The target was a NifU N-terminal domain-containing protein from Elstera, annotated as part of the NIF system for iron-sulfur cluster assembly. Its site combined a helical face near the N terminus with neighboring loops and an acidic stretch of strand. The binder was a nanobody of 118 residues.

Target sequence: MLPYTAEIFQLSTEIPHLGHLPPPALTVTAVSPVCGSRITLSVRLAAGRVERFAWEVEACALGQASAALIGKRVVGWGATEINETAQVLETLLKSADPLPDAYDWLAPLIPARAVPQRHGSVLLPLRVFQKAF

Starting nanobody: QVQLVESGGGLVQAGGSLRLSCAASGSNIRIKSMGWYRQAPGKERELVAAIFFIGGETYYADSVKGRFTISRDNAKNTVYLQMNSLKPEDTAVYYCAAFIRGSDGEYWGQGTQVTVSS

Here is the predicted structure of the unmutated complex.
């Protein structure tokens, strides 16, 4: 079964904030060893929240779609929002439980349930932000 | 800067085959993915097939699954669309698009006409 949809492809073309920020931005890198996905994040935090960021995203199709969804929303989040979103996404990937209404924007990633080997790449955008806190 | 040049379009009878090529040129090309889109007169442009350069995944529109195959030649920075069992409904201008790593860059070819006669 092919989990890749037109929506996944379209999201992969819409990843925002591609690039890097100069110092004093923090630079962190996260990798997913299974498929070799890698995100390098440059981020500025203000009052414990994401103020600005740029990133380089090298990921499979599902990881790219995840980066698009997260990247469009993460400015203004603090550690609490990042960690809560990561938990919701882990639950989405590992169970058939209904997605909470507040997180319906994650629904395009439901097809990733069929490919457990790609879950690390799907979570990687949140993992890299977790490293910045 | 990236230039995309499509080739291989033309007129073919229904049931026939065509192979489209899209050659990407430019210095320091870092492509994430490439896709083939088509647009028939009076219709919106639609995604037909795509290939991701990391992971190698492919996508096909339902209307072309089993008939079209997308592939790439890493040595030549070229992707191909093999179109078999062509139908009149496949008649369109076919466009190649490339999406670049490390920037917002998307690049489009000028298109190649495919006409399938009954």
């Amino acid at each position: 079964m092919l989990p890749y949809t037109a929506e996944i492809f379209q999201l992969s073309t819409e990843i925002p904030h591609l690039g890097h920020l100069p110092p004093p931005a923090l630079t962190v890198t996260a990798v997913s060893p299974v498929c070799g996905s890698r995100i390098t994040l440059s981020v500025r935090l203000a009052a414990g929240r994401v103020e600005r960021f740029a990133w380089e995203v090298e990921a499979c199709a599902l990881g790219q779609a995840s980066a698009a969804l997260i990247g469009k929303r993460v400015v203004g989040w603090g550690a609490t929002e990042i960690n809560e979103t990561a938990q919701v996404l882990e639950t989405l990937l590992k169970s058939a439980d209904p997605l909470p209404d507040a997180y319906d924007w994650l629904a395009p990633l439901i097809p990733a349930r069929a490919v457990p080997q790609r879950h690390g790449s799907v979570l990687l955008p949140l993992r890299v932000f977790q490293k910045a806190f | 800067q990236v230039q995309l040049v499509e080739s291989g379009g033309g007129l073919v009878q229904a049931g026939g085959s065509l192979r489209l090529s899209c050659a990407a040129s430019g210095s320091n090309i870092r492509i994430k993915s490439m896709g083939w889109y088509r647009q028939a007169p009076g219709k919106e442009r639609e995604l037909v097939a795509a290939i991701f350069f990391i992971g190698g995944e492919t996508y096909y529109a339902d209307s072309v699954k089993g008939r079209f195959t997308i592939s790439r030649d890493n040595a030549k920075n070229t992707v191909y669309l093999q179109m078999n069992s062509l139908k009149p409904e496949d008649t369109a201008v076919y466009y190649c698009a490339a999406f670049i790593r490390g920037s917002d860059g998307e690049y489009w070819g000028q298109g190649t006409q495919v006409t399938v006669s009954s």

Every structure and binding effect described here was predicted by computation, not measured. Numbering runs sequentially along each chain, without an antibody scheme. Numbered positions belong to the nanobody, while residues written like F9 belong to the target. Each variant was made from the best design so far, called the parent, and compared with it.

The first replacement was F to L at position 52, in CDR2, where the ring lay against target F9, S12 and A61. Computed binding went down. No reliable pose emerged, and leucine may have been unable to cover the same surface as a flat ring.

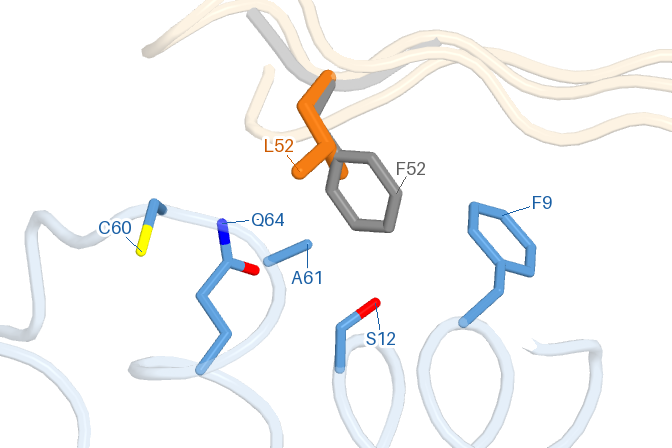
F to L at position 52, overlaid on the parent's pose near F9, S12 and A61, with the old side chain gray, the new one orange and target residues blue. These views use one predicted model apiece and draw its polar contacts as dashes; some don't hold up in repeat predictions, and the text doesn't count them.

In CDR3, R to E at position 101 was combined with S to M at position 103. The arginine had formed a salt bridge with E58, and the serine had grazed L18. The pair was disfavored by the calculation and could not be placed with confidence. Repulsion from E58 was a plausible cause, although the methionine could also have contributed.

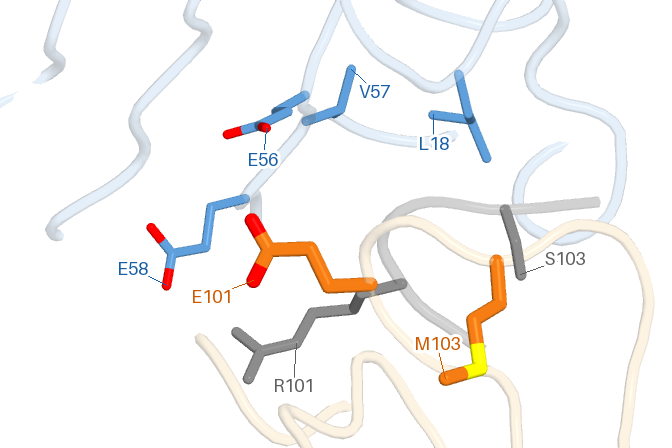
R to E at position 101 and S to M at position 103, with target L18, E56 and E58.

K to R at position 32, in CDR1, altered a residue hydrogen-bonded to the backbone of S12. Computed binding went up sharply, and this variant became the parent. Arginine kept that bond, packed against I15 and Q64, and hydrogen-bonded to Q64, while positions 52, 54 and 101 also gained contacts. Its longer reach and multiple donors probably let it join the two helices bearing S12 and Q64.

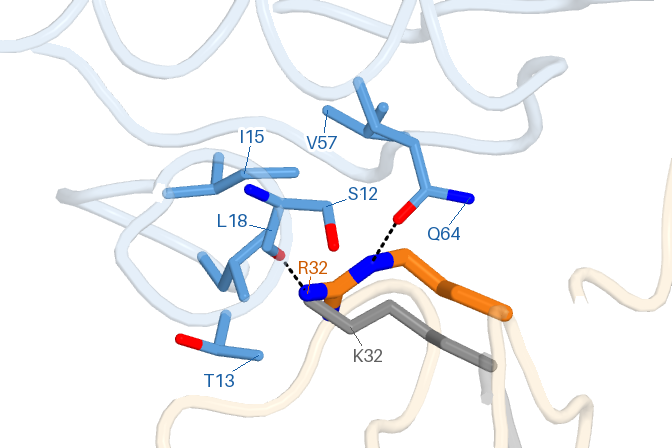
K to R at position 32, with target S12, I15 and Q64.

R to H at position 32 then changed the side chain spanning S12, I15 and Q64. The variant was far inferior by the score and had no dependable pose. Histidine, shorter and mostly uncharged, probably could not bridge those partners.

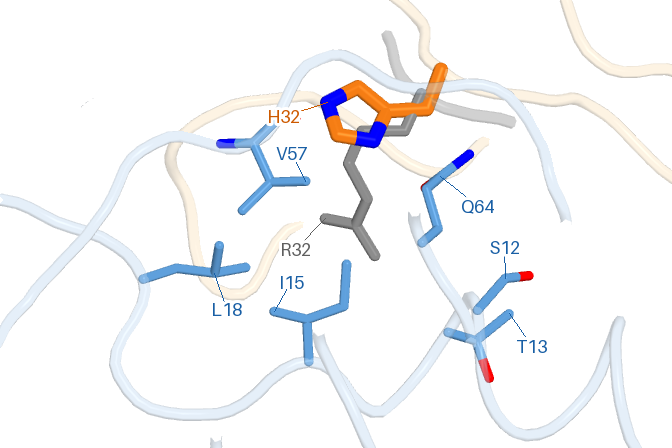
R to H at position 32, with target S12, I15 and Q64.

G to D at position 55 added a side chain where CDR2 only brushed R118. The calculation strongly disfavored it, leaving the binding mode uncertain. Despite the nearby positive charge, the loop may have needed glycine's small size or backbone freedom.

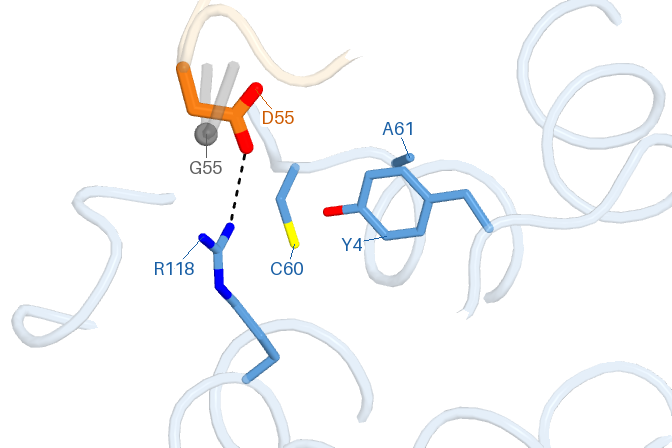
G to D at position 55, near target C60 and R118.

F to A at position 52 removed the ring that rested on F9, S12, A61 and Q64. The modelled interface deteriorated severely. The nanobody adopted a different pose, with the alanine against P33, suggesting that the ring had helped anchor the original arrangement.

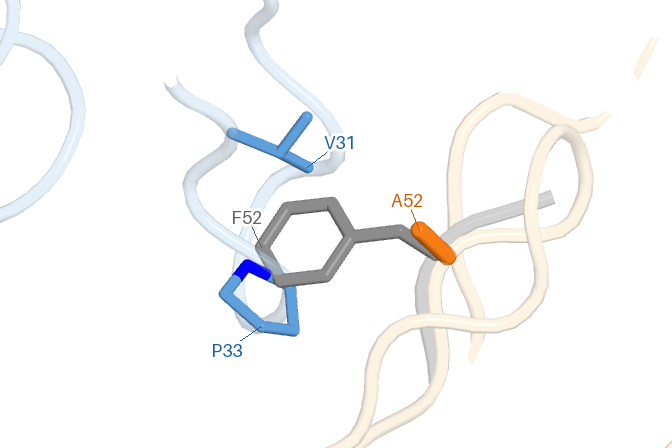
F to A at position 52, with the parent overlaid on the variant's pose near target V31 and P33.

F to Y at position 52 added a hydroxyl to that same ring. The variant was superior by the score and became the parent. Tyrosine still packed against F9, A61 and Q64, and it hydrogen-bonded to the backbone of F9. It appeared to preserve the aromatic surface that leucine and alanine lacked while adding a polar anchor.

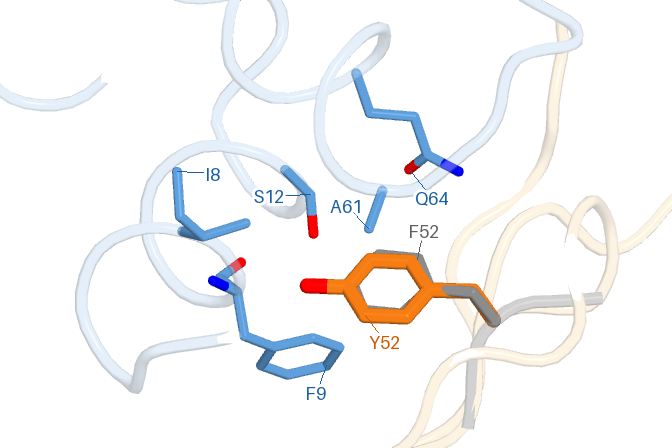
F to Y at position 52, with target F9, A61 and Q64.

A to S at position 50 was paired with I to L at position 54. The alanine had touched F9, and the isoleucine E58 and A59. Computed binding fell steeply, with no trustworthy pose. Either added polarity beside F9 or altered branching at position 54 could have been responsible.

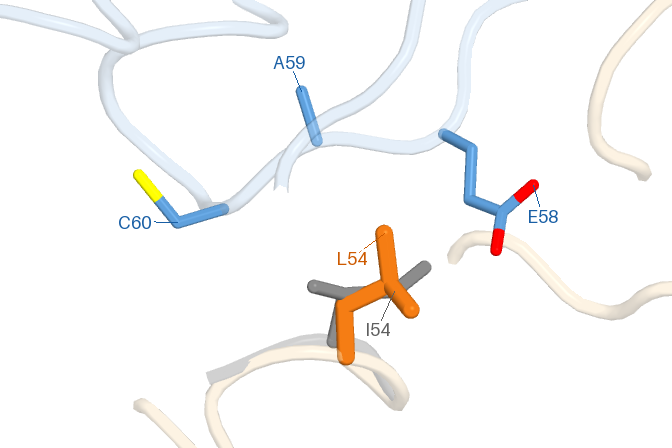
I to L at position 54, overlaid on the parent's pose beside target E58, A59 and C60.

I to V at position 54 shortened the side chain lying on E58 and A59. The score was essentially unchanged, and the parent was retained. Valine kept both contacts and added C60, while the backbone at position 32 bonded to Q64. Isoleucine's extra carbon seemed dispensable.

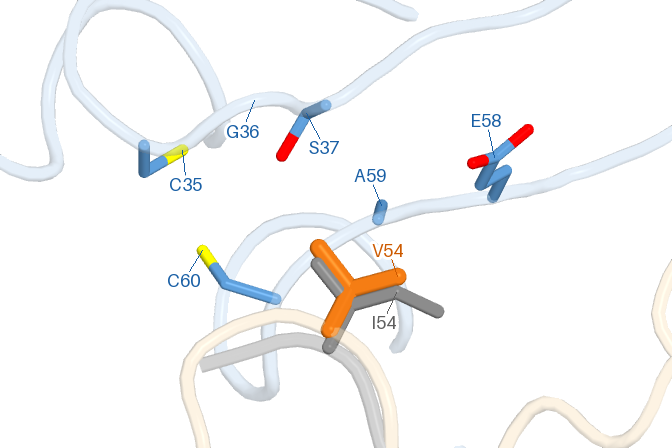
I to V at position 54, with target E58, A59 and C60.

R to I at position 32 came with D to E at position 104. The arginine had engaged S12, I15 and Q64, and the aspartate had hydrogen-bonded to the backbone of L18. This variant was heavily disfavored by the calculation, and its placement was unreliable. Isoleucine cannot make arginine's side-chain hydrogen bonds, a likely cause that the pair alone could not establish.

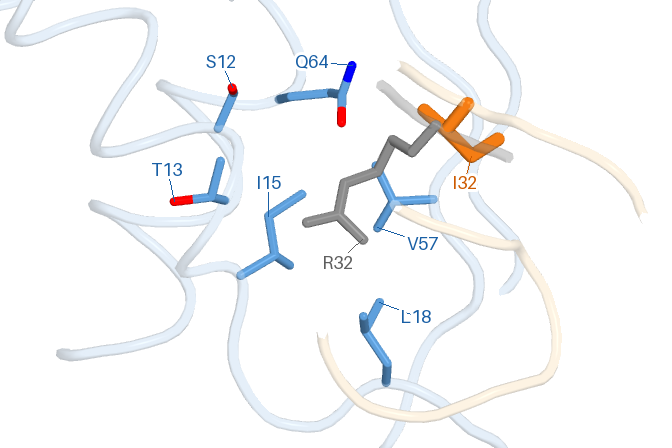
R to I at position 32, with target S12, I15 and Q64.

E to D at position 57 shortened a CDR2 residue that packed on Y4 and A61, hydrogen-bonded to the A61 backbone and formed a salt bridge with R118. The modelled interface deteriorated markedly. Aspartate kept the salt bridge and gained a hydrogen bond to Y4, but lost both contacts with A61. Reach apparently mattered as well as charge.

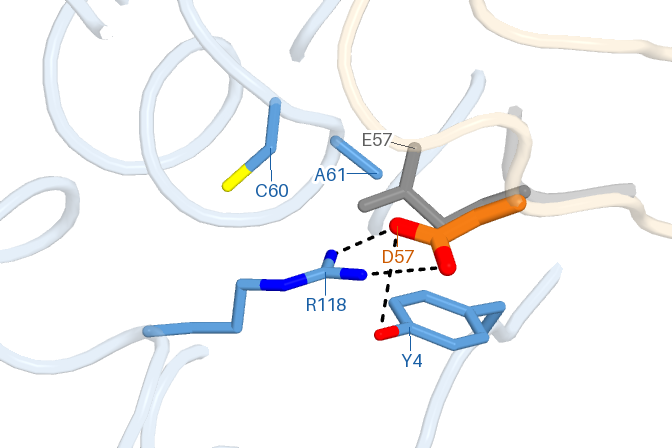
E to D at position 57, with target Y4, A61 and R118.

S to T at position 33 enlarged a CDR1 residue that only skimmed F9, S12 and Q64. Computed binding stayed level, so the parent stood. Threonine packed on F9 and hydrogen-bonded to Q64, but the phenylalanine at position 99 lost its own contact with F9, perhaps offsetting the gain.

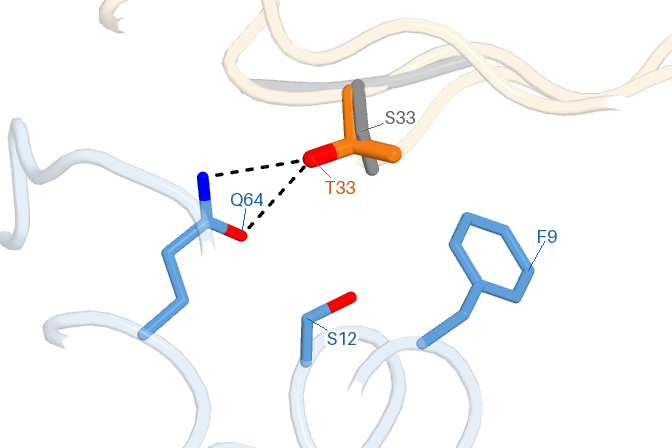
S to T at position 33, with target F9, S12 and Q64.

R to V at position 101 was combined with D to E at position 104. The arginine had a salt bridge with E58 and a main-chain hydrogen bond with V57, and the aspartate bonded to the L18 backbone. The modelled interface improved, and both replacements passed into the parent. Valine kept the V57 bond and packed on E56 and E58, while glutamate lay against P16 and L18 and bonded to the H17 backbone. The added packing may have outweighed the lost salt bridge, though neither replacement could be credited alone. Glutamate's tolerance here also pointed to position 32 as the problem in the earlier pairing.

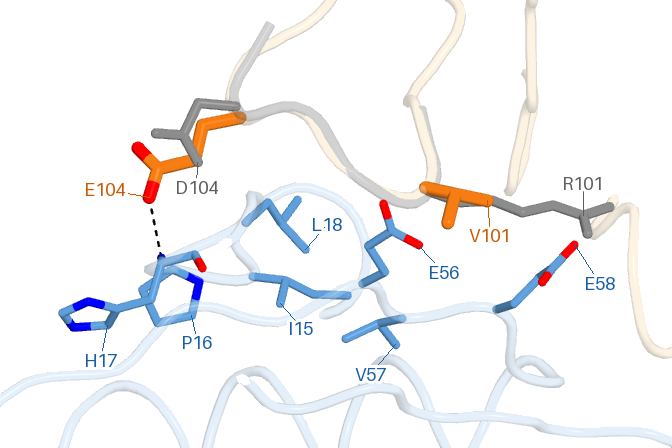
R to V at position 101 and D to E at position 104, with target P16, H17, L18 and E56 to E58.

A to S at position 50 was next made alone, changing the methyl group that touched F9. The variant was far inferior by the score, with no convincing pose. A hydroxyl was probably costly to bury against the aromatic ring. This replacement could have accounted for the earlier paired loss, leaving leucine at position 54 unjudged.

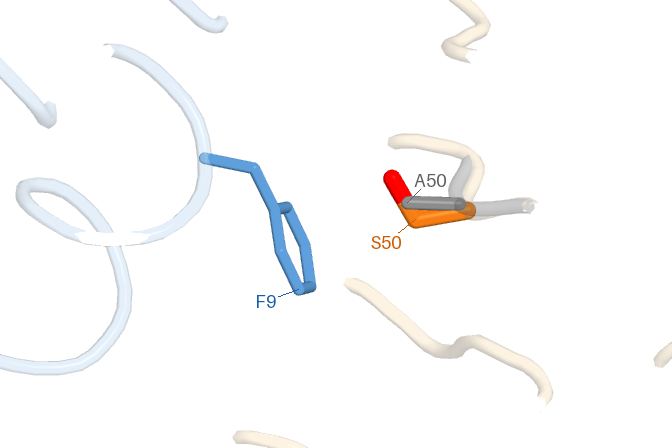
A to S at position 50, overlaid on the parent's pose beside target F9.

F to S at position 99 removed a CDR3 ring packed against F9 and T13. Computed binding dropped substantially. Serine made only glancing contact with S12 and T13, and the main-chain bond between position 101 and V57 disappeared, along with contacts at positions 32 and 54. The ring probably both covered the helix and held the loop in place.

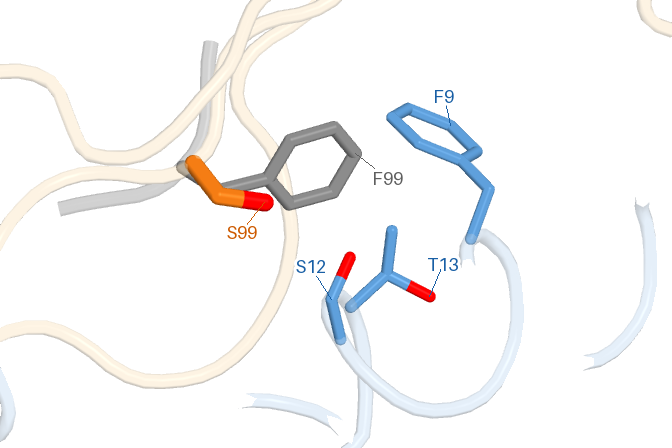
F to S at position 99, with target F9, S12 and T13.

Y to L at position 59 replaced a CDR2 ring resting on T5 and A6. The calculation showed no clear preference, and tyrosine was kept. Leucine packed on A6 and F9, and the framework leucine at position 47 gained contact with A6. Nonpolar bulk seemed sufficient at this edge.

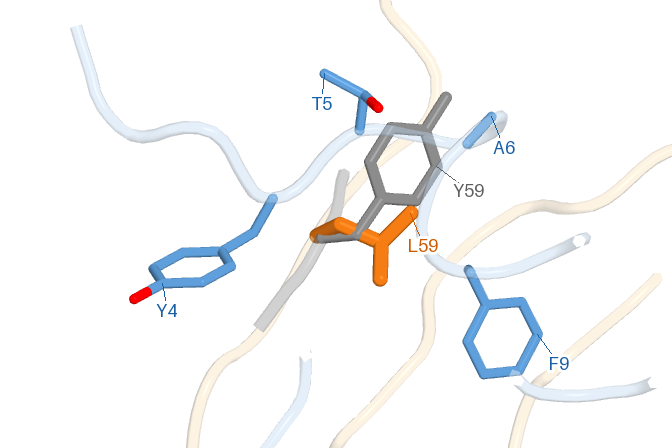
Y to L at position 59, with target T5, A6 and F9.

G to P at position 55 accompanied V to W at position 101. The glycine had lightly touched C60 and R118, while the valine packed on E56 and E58 and bonded to the V57 backbone. The modelled interface deteriorated greatly. Proline made no persistent contact, tryptophan packed on V57 and E58 without the main-chain bond, and positions 30 and 32 lost interactions. Proline's rigidity, tryptophan's bulk or both may have shifted the loops.

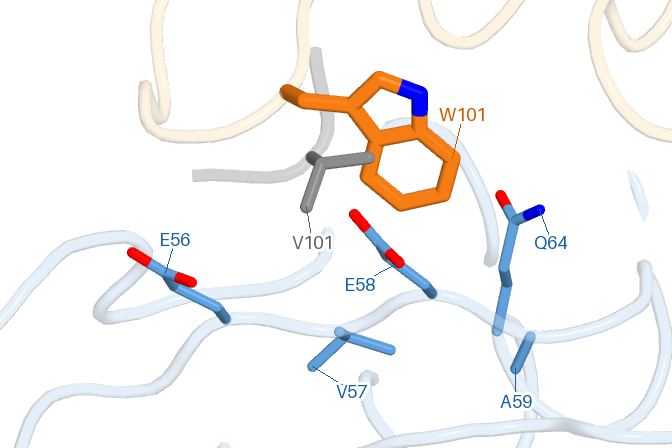
V to W at position 101, with target E56, V57 and E58.

R to I at position 30 was made with E to R at position 57. The arginine, in CDR1, had salt bridges with E56 and E58, and the glutamate engaged Y4, A61 and R118. The variant was strongly disfavored by the calculation and yielded no credible pose. It removed a charge facing the acidic strand and put a like charge beside R118, and either might explain the loss.

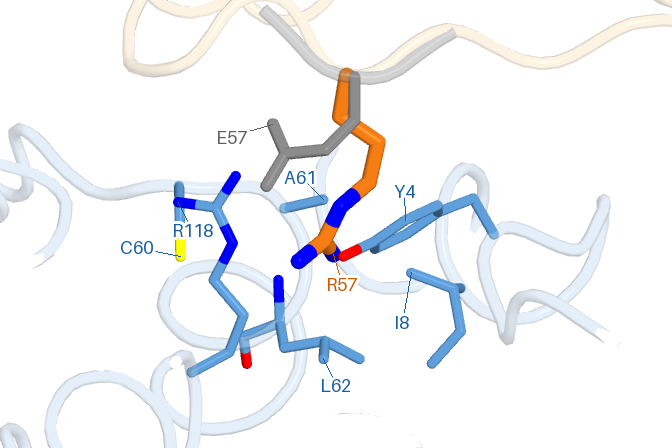
E to R at position 57, overlaid on the parent's pose near target Y4, A61 and R118.

The best design carried four replacements: K to R at position 32, F to Y at position 52, R to V at position 101 and D to E at position 104. It was far superior to the start by the score, and its interface was predicted with confidence.

Final nanobody: QVQLVESGGGLVQAGGSLRLSCAASGSNIRIRSMGWYRQAPGKERELVAAIYFIGGETYYADSVKGRFTISRDNAKNTVYLQMNSLKPEDTAVYYCAAFIVGSEGEYWGQGTQVTVSS

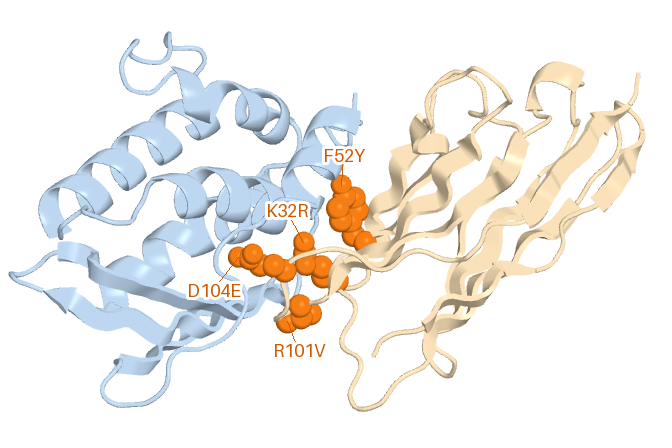
The final complex, with the target pale blue, the nanobody pale orange and side chains that differ from the start as orange spheres.

The predictions favored a close, largely nonpolar enclosure of target F9, with alanine at position 50 and aromatic rings at positions 52 and 99, preferably tyrosine at 52. Around it they favored long polar side chains: arginine at position 32 to link S12 and Q64, and glutamate at position 57 to reach both A61 and R118. Valine at position 101 and glutamate at position 104 were favored as a pair, along the strand and the P16 to L18 loop. Arginine at position 30 complemented E56 and E58, though its contribution was never isolated. Positions 33, 54 and 59 tolerated threonine, valine and leucine, respectively.

The calculations argued against losing the ring at position 52 or 99, adding a hydroxyl at position 50, shortening position 32 or 57, and giving up glycine at position 55. Less certainly, they also argued against placing like charges opposite E58 or R118.